Designing a minibinder against a Holliday junction resolvase

The target is a Holliday junction resolvase from a viral metagenome, possibly a single domain of the protein. Its site combines a largely hydrophobic helix face with neighbouring strands and loops.

Target sequence: MTTNKEVFIGIDNGVTGSIGIITPEQILYIPTPTITVQDYTKRKKTINRINFNITKFILARACDRKTMVLLERPMINPDRFNQSIIAARAYEATLIIVEELGISHDWIDSRKWQKLFFPEEIIGTGTKMLKLYSNSVGKRLFPDVDIGNLDDYDGLLIAEYCRRLYG

Starting binder, 88 residues: DDDDDDDDDDDDEFRAVRRQIKQYLRLVFLFKRYFKDPKAIVELVEHFKPSAERMLSRSSPSSKRIVRRFLKTLDKFLEKYEKLARDR

The two are predicted to dock like this:
Amino acid sequence: MTTNKEVFIGIDNGVTGSIGIITPEQILYIPTPTITVQDYTKRKKTINRINFNITKFILARACDRKTMVLLERPMINPDRFNQSIIAARAYEATLIIVEELGISHDWIDSRKWQKLFFPEEIIGTGTKMLKLYSNSVGKRLFPDVDIGNLDDYDGLLIAEYCRRLYG
Amino acid sequence: DDDDDDDDDDDDEFRAVRRQIKQYLRLVFLFKRYFKDPKAIVELVEHFKPSAERMLSRSSPSSKRIVRRFLKTLDKFLEKYEKLARDR
């Protein structure tokens, strides 16, 4: 009754992440757009960052109707400082885009959406098993979606969770 | 174990440039399939061009070659889809 959204977006956070978009007419699943820039730390010559302009352009065109976005929260681990910084930077860039576009949104933890799709005993067992189940469930739910070179369906499963919750 | 190995840095740069180009081409393919609006394709390609031109100016000679090919591909997309957008 209060949830009358028509477009549902799931964002698997990060520079290796993905964006799932479910509309009444079609499903779009893309790798999150990135841009290669010089690393601030001089430790590496280049790094990948979220491509603000392209990501904003895609989301603006996809959100032509009442939309809900779920952003998966990054894992912040002090023992993996560089990985955590990259993940937090990507999350903030994506959040700013969604806020600037004025799109209804919320964050979600990975365990929350995984509980809808995966057996409870798989949750928390590590990346390899989670990717196997993401692909198995994703292929069953979205048999016609070409995921290209993405290695799982996480962004699209988050979008499906969004659709079931707000649709 | 020599530390002055510019070939490793060039290989990393080359792979990053290739990855970026593949991502952009993938996005054009998806836009053509799902949005079916020539103006949207023109706008998307125009978003790519500044990034591609920066890659060209900063890249090693081997990476410059693949970026030049990509820029020519983008120009062909613009020619095609600008014409389609006018005919509508």

Every structure and binding verdict here comes from a computed prediction, not a measurement. Each mutant is made from, and compared with, the best design so far, called the template. Substitutions are always in the binder, and three-letter names denote target residues unless stated otherwise.

Should changing leucine 27 to tyrosine and glutamate 43 to lysine weaken binding? The leucine rests against Ile30 and Ile58, while the glutamate touches Phe57 and pairs with Arg61. Yes, predicted binding is far worse, with no reliable pose. Crowding or repulsion from Arg61 could be responsible.

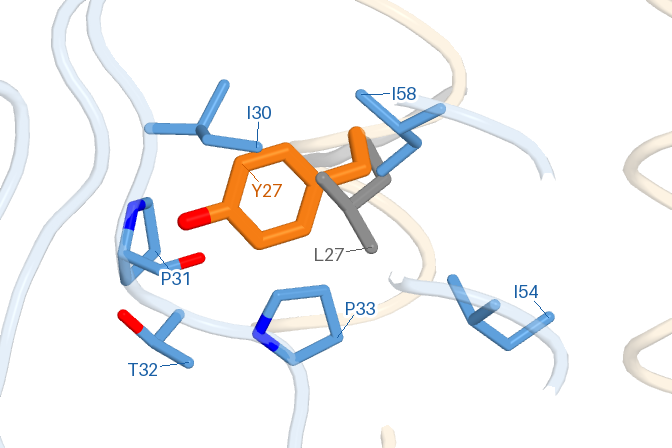
Leucine 27 (gray) to tyrosine (orange), overlaid on the template's pose, near target Ile30, Pro33 and Ile58 (blue). Here and below, any dashes link polar atoms that lie close in one sampled model; the text goes by what most predictions agree on, which may be fewer bonds.

Is phenylalanine 31 to glutamate favourable, where the ring lies against Phe57 and Ile58? No, it is predicted to be strongly unfavourable. No convincing complex forms, probably because burying a charge on this hydrophobic patch is costly.

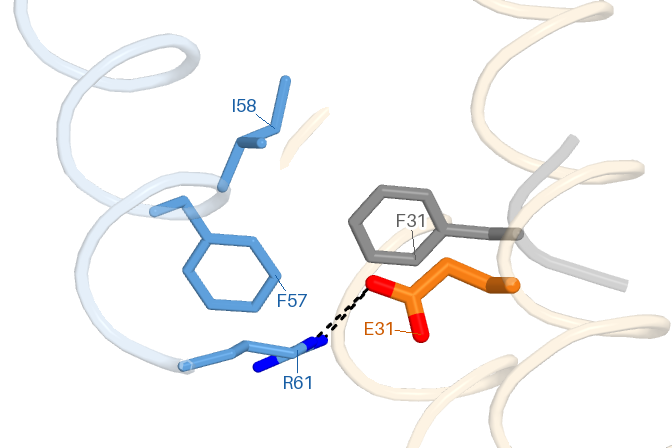
Phenylalanine 31 to glutamate, beside target Phe57, Ile58 and Arg61.

How does alanine 40 to serine with arginine 58 to lysine rate? The alanine touches Arg61, and the binder's arginine has no steady partner. Neutral, by prediction, so the template stays. The serine hydrogen bonds to Arg61, apparently an even trade, and the lysine remains unengaged.

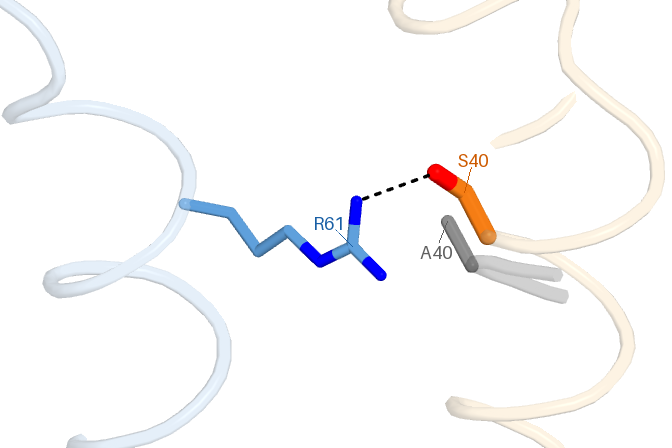
Alanine 40 to serine, beside target Arg61.

Should glutamine 20 to phenylalanine bind worse, given the glutamine's hydrogen bond to the Thr34 backbone? Yes, it is expected to bind worse than the template. Its placement is uncertain, and the ring probably suits this polar spot less than an amide does.

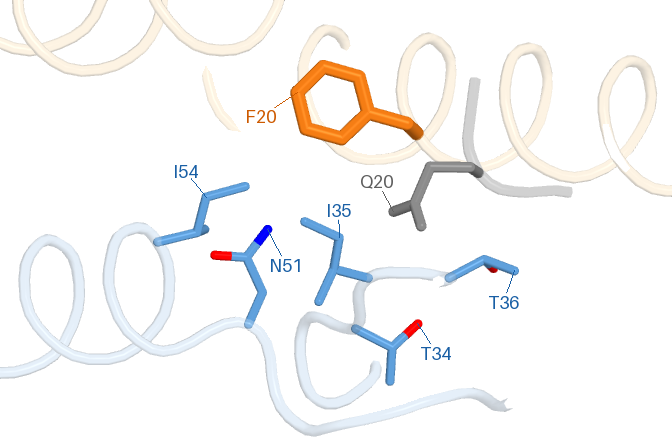
Glutamine 20 to phenylalanine, near target Thr34, Ile35 and Thr36.

Is aspartate 9 to leucine favourable, where the aspartate forms a salt bridge with Lys45? It is predicted to be neither favourable nor harmful, and is not kept. The leucine leans on Lys44 instead, suggesting the bridge is replaceable.

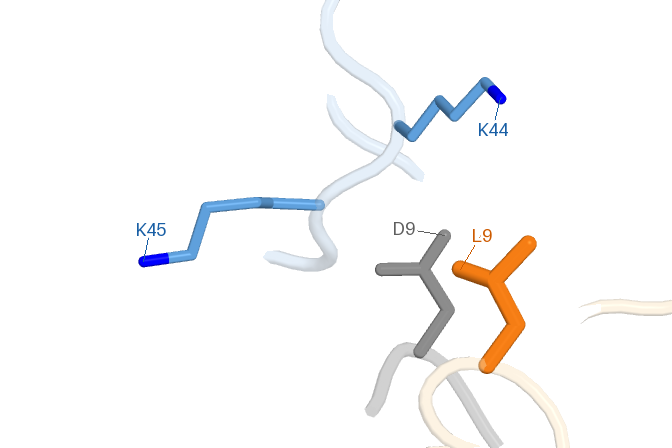
Aspartate 9 to leucine, beside target Lys44 and Lys45.

How does aspartate 9 to tyrosine with phenylalanine 48 to tryptophan rate? The aspartate pairs with Lys45, and the phenylalanine meets Ile54. Harmful, by prediction. No dependable pose shows which larger side chain is at fault.

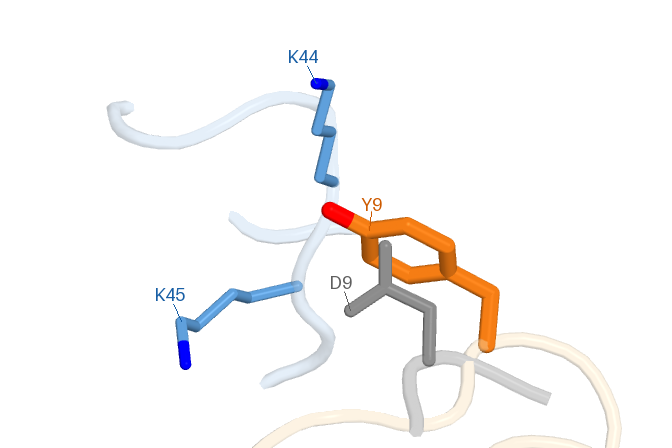
Aspartate 9 to tyrosine, beside target Lys44 and Lys45.

Should tyrosine 34 to histidine bind worse? The tyrosine lies against Gln26 and Leu28, and its backbone hydrogen bonds to Gln26. No, predicted binding is about the same, and the template stands. Histidine keeps these contacts and adds a hydrogen bond to Gln26, though binder His47 leaves Ile54. Another ring seems to serve here.

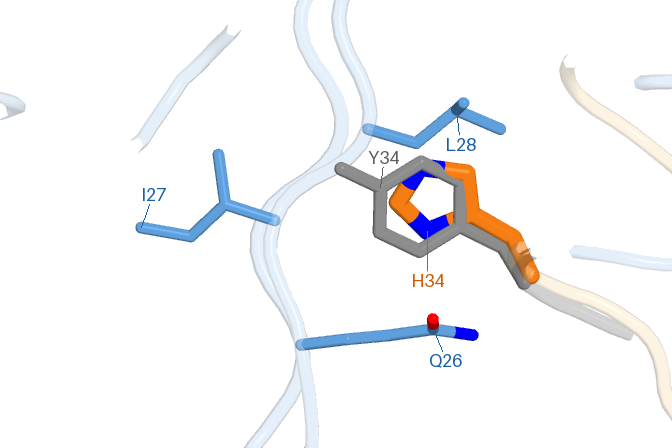
Tyrosine 34 to histidine, along target Gln26, Ile27 and Leu28.

Is alanine 16 to tyrosine with arginine 26 to tyrosine favourable? The alanine grazes Thr36, while the arginine forms a salt bridge with Asp146 and bonds to its backbone. No, the prediction is unfavourable, with no settled pose. Either the added bulk or the lost charge may contribute.

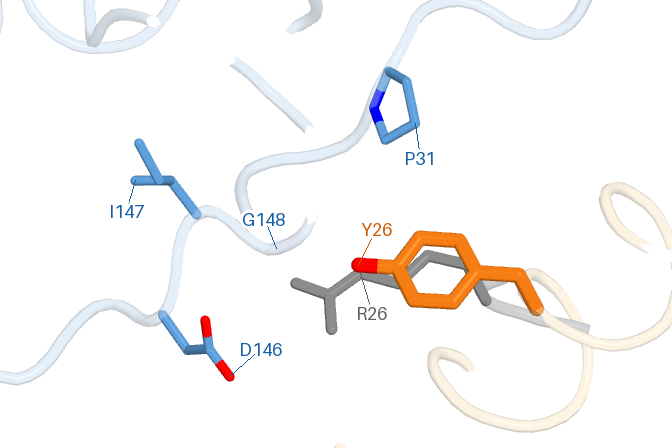
Arginine 26 to tyrosine, near target Pro31 and Asp146.

How does leucine 27 to glutamate rate, at the contact with Ile30 and Ile58? Very harmful, by prediction. The binder finds no reliable position, probably because these isoleucines cannot compensate for a buried charge.

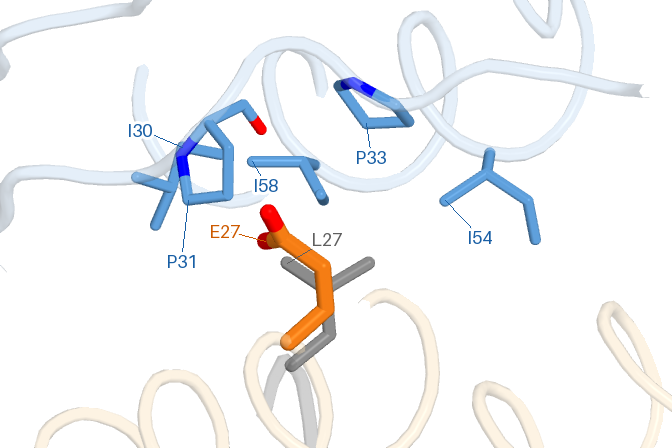
Leucine 27 to glutamate, overlaid on the template's pose, near target Ile30, Ile54 and Ile58.

Should aspartate 37 to alanine with leucine 44 to phenylalanine bind worse? The aspartate pairs with Arg61, and the leucine sits against Phe57. Yes, modelled binding is worse, and the pose is uncertain. A missing salt bridge and crowding at Phe57 are both plausible causes.

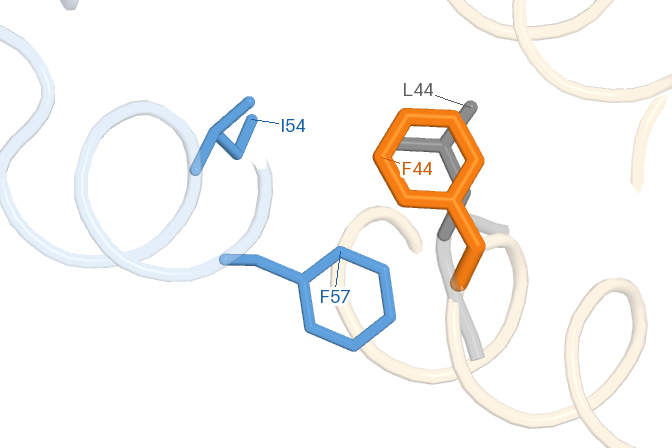
Leucine 44 to phenylalanine, beside target Ile54 and Phe57.

Is leucine 27 to asparagine with histidine 47 to leucine favourable? The old leucine touches Ile30 and Ile58, and the histidine touches Asn53, Ile54 and Phe57. The prediction is neutral, so the template is unchanged. The new leucine keeps the histidine's partners, but the asparagine only brushes Pro33 and Ile54, and binder Arg26 releases Asp146. A gain may be masking a loss.

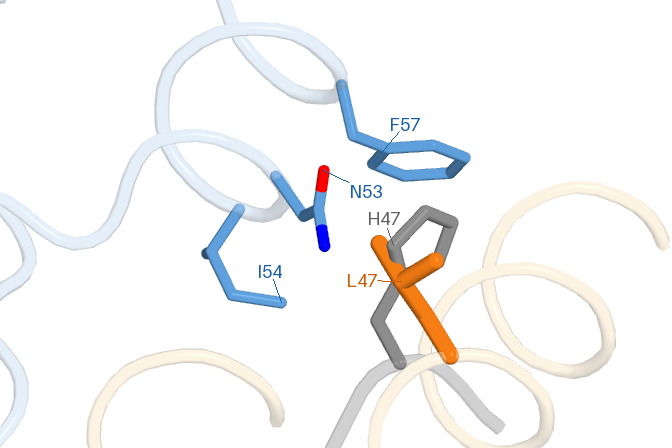
Histidine 47 to leucine, beside target Asn53, Ile54 and Phe57.

How does tyrosine 34 to aspartate rate, where the ring covers Gln26 and Leu28? It is computed to be very harmful, leaving no trustworthy pose. Unlike histidine, a short charged side chain probably cannot replace the ring's packing.

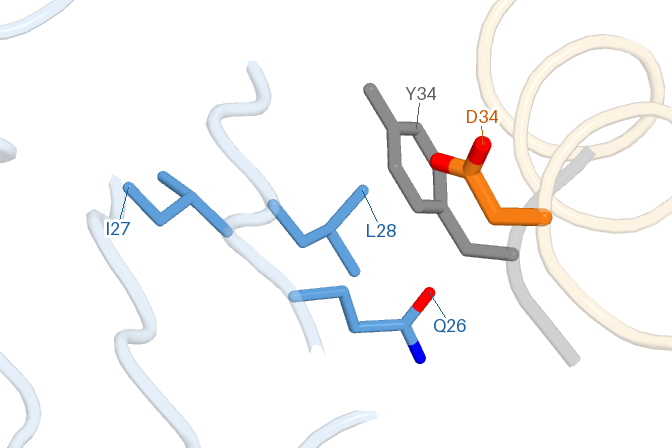
Tyrosine 34 to aspartate, overlaid on the template's pose, along target Gln26, Ile27 and Leu28.

Should glutamine 20 to asparagine with phenylalanine 31 to methionine bind worse? The glutamine bonds to the Thr34 backbone, and the phenylalanine meets Phe57 and Ile58. No, expected binding is about the same, and the mutant is set aside. Asparagine contacts Ile35 and bonds to the Thr36 backbone, while methionine merely skims Arg61 and binder Arg26 loses Asp146. These effects may cancel.

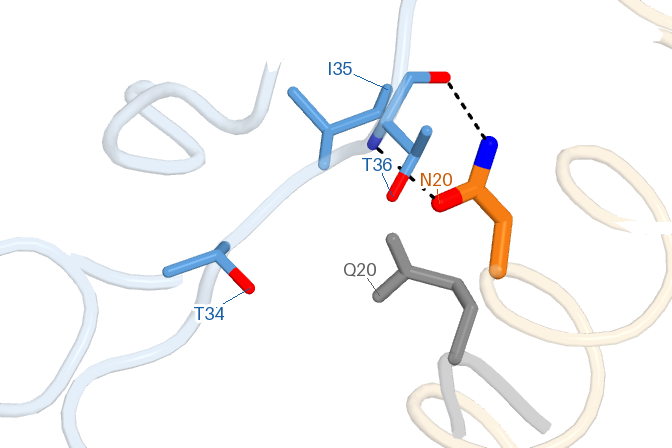
Glutamine 20 to asparagine, along target Thr34, Ile35 and Thr36.

Is histidine 47 to leucine favourable by itself, at the contact with Asn53, Ile54 and Phe57? Yes, it is predicted to be favourable, and this mutant becomes the template. The leucine rests on Phe57, and binder Tyr24 now reaches Ile54. A nonpolar side chain probably suits this face better, which suggests that asparagine at binder position 27 offset the benefit earlier.

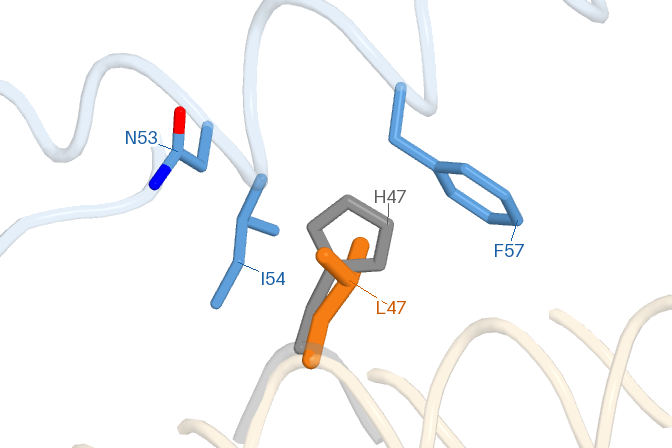
Histidine 47 to leucine, facing target Asn53, Ile54 and Phe57.

How does alanine 16 to glutamine with arginine 58 to isoleucine rate? The alanine sits against Thr36, and the arginine has no steady partner. Beneficial, by prediction, and both join the template. Glutamine hydrogen bonds to Thr46, isoleucine meets Val37 and Gln38, and binder Gln20 gains hydrogen bonds from Thr34 through Thr36. Either substitution could be improving the fit along this strand.

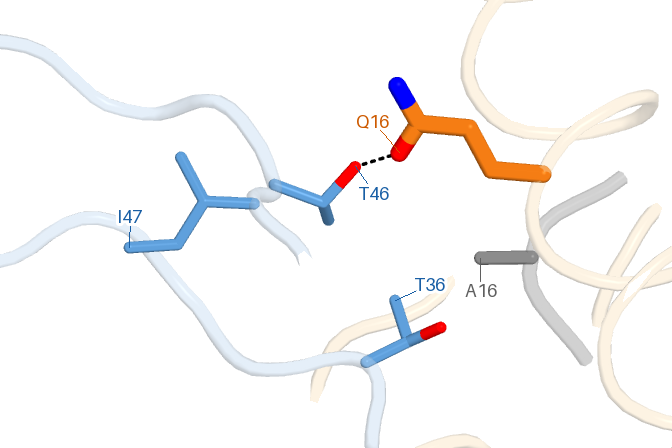
Alanine 16 to glutamine, near target Thr36, Thr46 and Ile47.

Should glutamine 20 to asparagine with serine 60 to tyrosine bind worse? The glutamine now hydrogen bonds to Thr34, Ile35 and Thr36, while the serine, in a loop, has no lasting contact. No, predicted binding is better, and both are carried forward. Asparagine bonds to Thr34, Thr36 and Asn48, and tyrosine grazes Lys44. Binder Glu13 and Val17 gain contacts, though binder Tyr34 loses its bond to Gln26. The shorter amide may seat the helix closer, but its effect is not isolated.

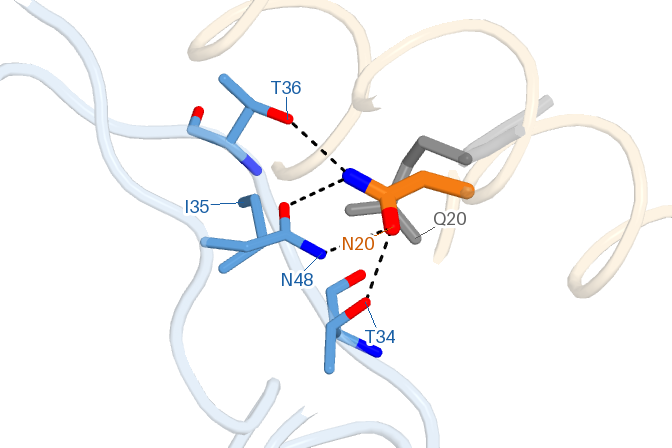
Glutamine 20 to asparagine, near target Thr34, Thr36 and Asn48.

Is glutamate 13 to glutamine with valine 17 to isoleucine favourable? The old residues touch Thr46 and Thr36, respectively. Yes, the prediction is favourable, and both are kept. The new glutamine hardly reaches Thr46, and the isoleucine stays on Thr36. Binder Gln16 adds contacts with Ile47 and the Thr46 backbone, and binder Tyr34 regains its bond to Gln26, so the benefit may be indirect.

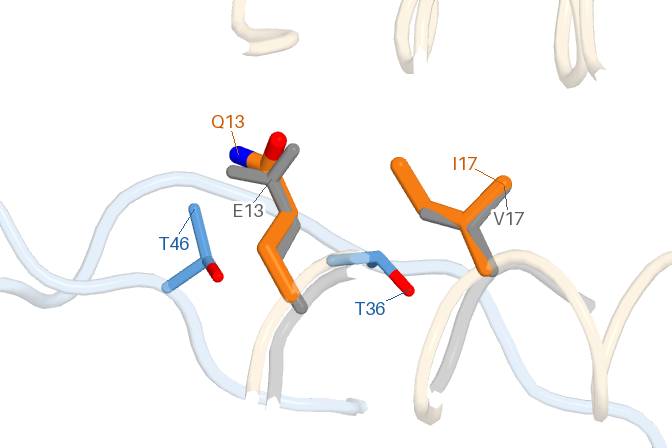
Glutamate 13 to glutamine and valine 17 to isoleucine, beside target Thr36 and Thr46.

This last mutant is the best design, predicted to bind far better than the start. Its new binder residues are Gln13, Gln16, Ile17, Asn20, Leu47, Ile58 and Tyr60.

Final sequence: DDDDDDDDDDDDQFRQIRRNIKQYLRLVFLFKRYFKDPKAIVELVELFKPSAERMLSISYPSSKRIVRRFLKTLDKFLEKYEKLARDR

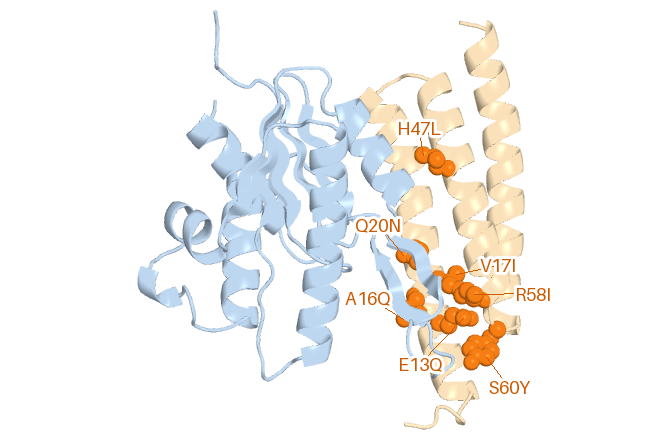
The final complex, with the target pale blue, the binder pale orange and the side chains that differ from the start as orange spheres.

What does this target want from a binder? The predictions favour a hydrophobic centre, with binder Leu27, Phe31, Leu44, Leu47 and Phe48 covering target Ile30, Ile54, Phe57 and Ile58. They also favour a ring, tyrosine or histidine, at binder position 34. Along the threonine-rich strands, the preferred designs carry hydrogen-bonding amides at binder positions 16 and 20 and isoleucine at 17, although each arrives with a second substitution. At the edges, binder Arg26 and Asp37 retain salt bridges to target Asp146 and Arg61.

The predictions argue most clearly against negative charge at binder positions 27, 31 and 34, and also against phenylalanine at 20. Larger aromatic residues at binder positions 9, 16, 26, 27, 44 and 48 deserve caution, but they appear only in double mutants, so their individual costs are unknown.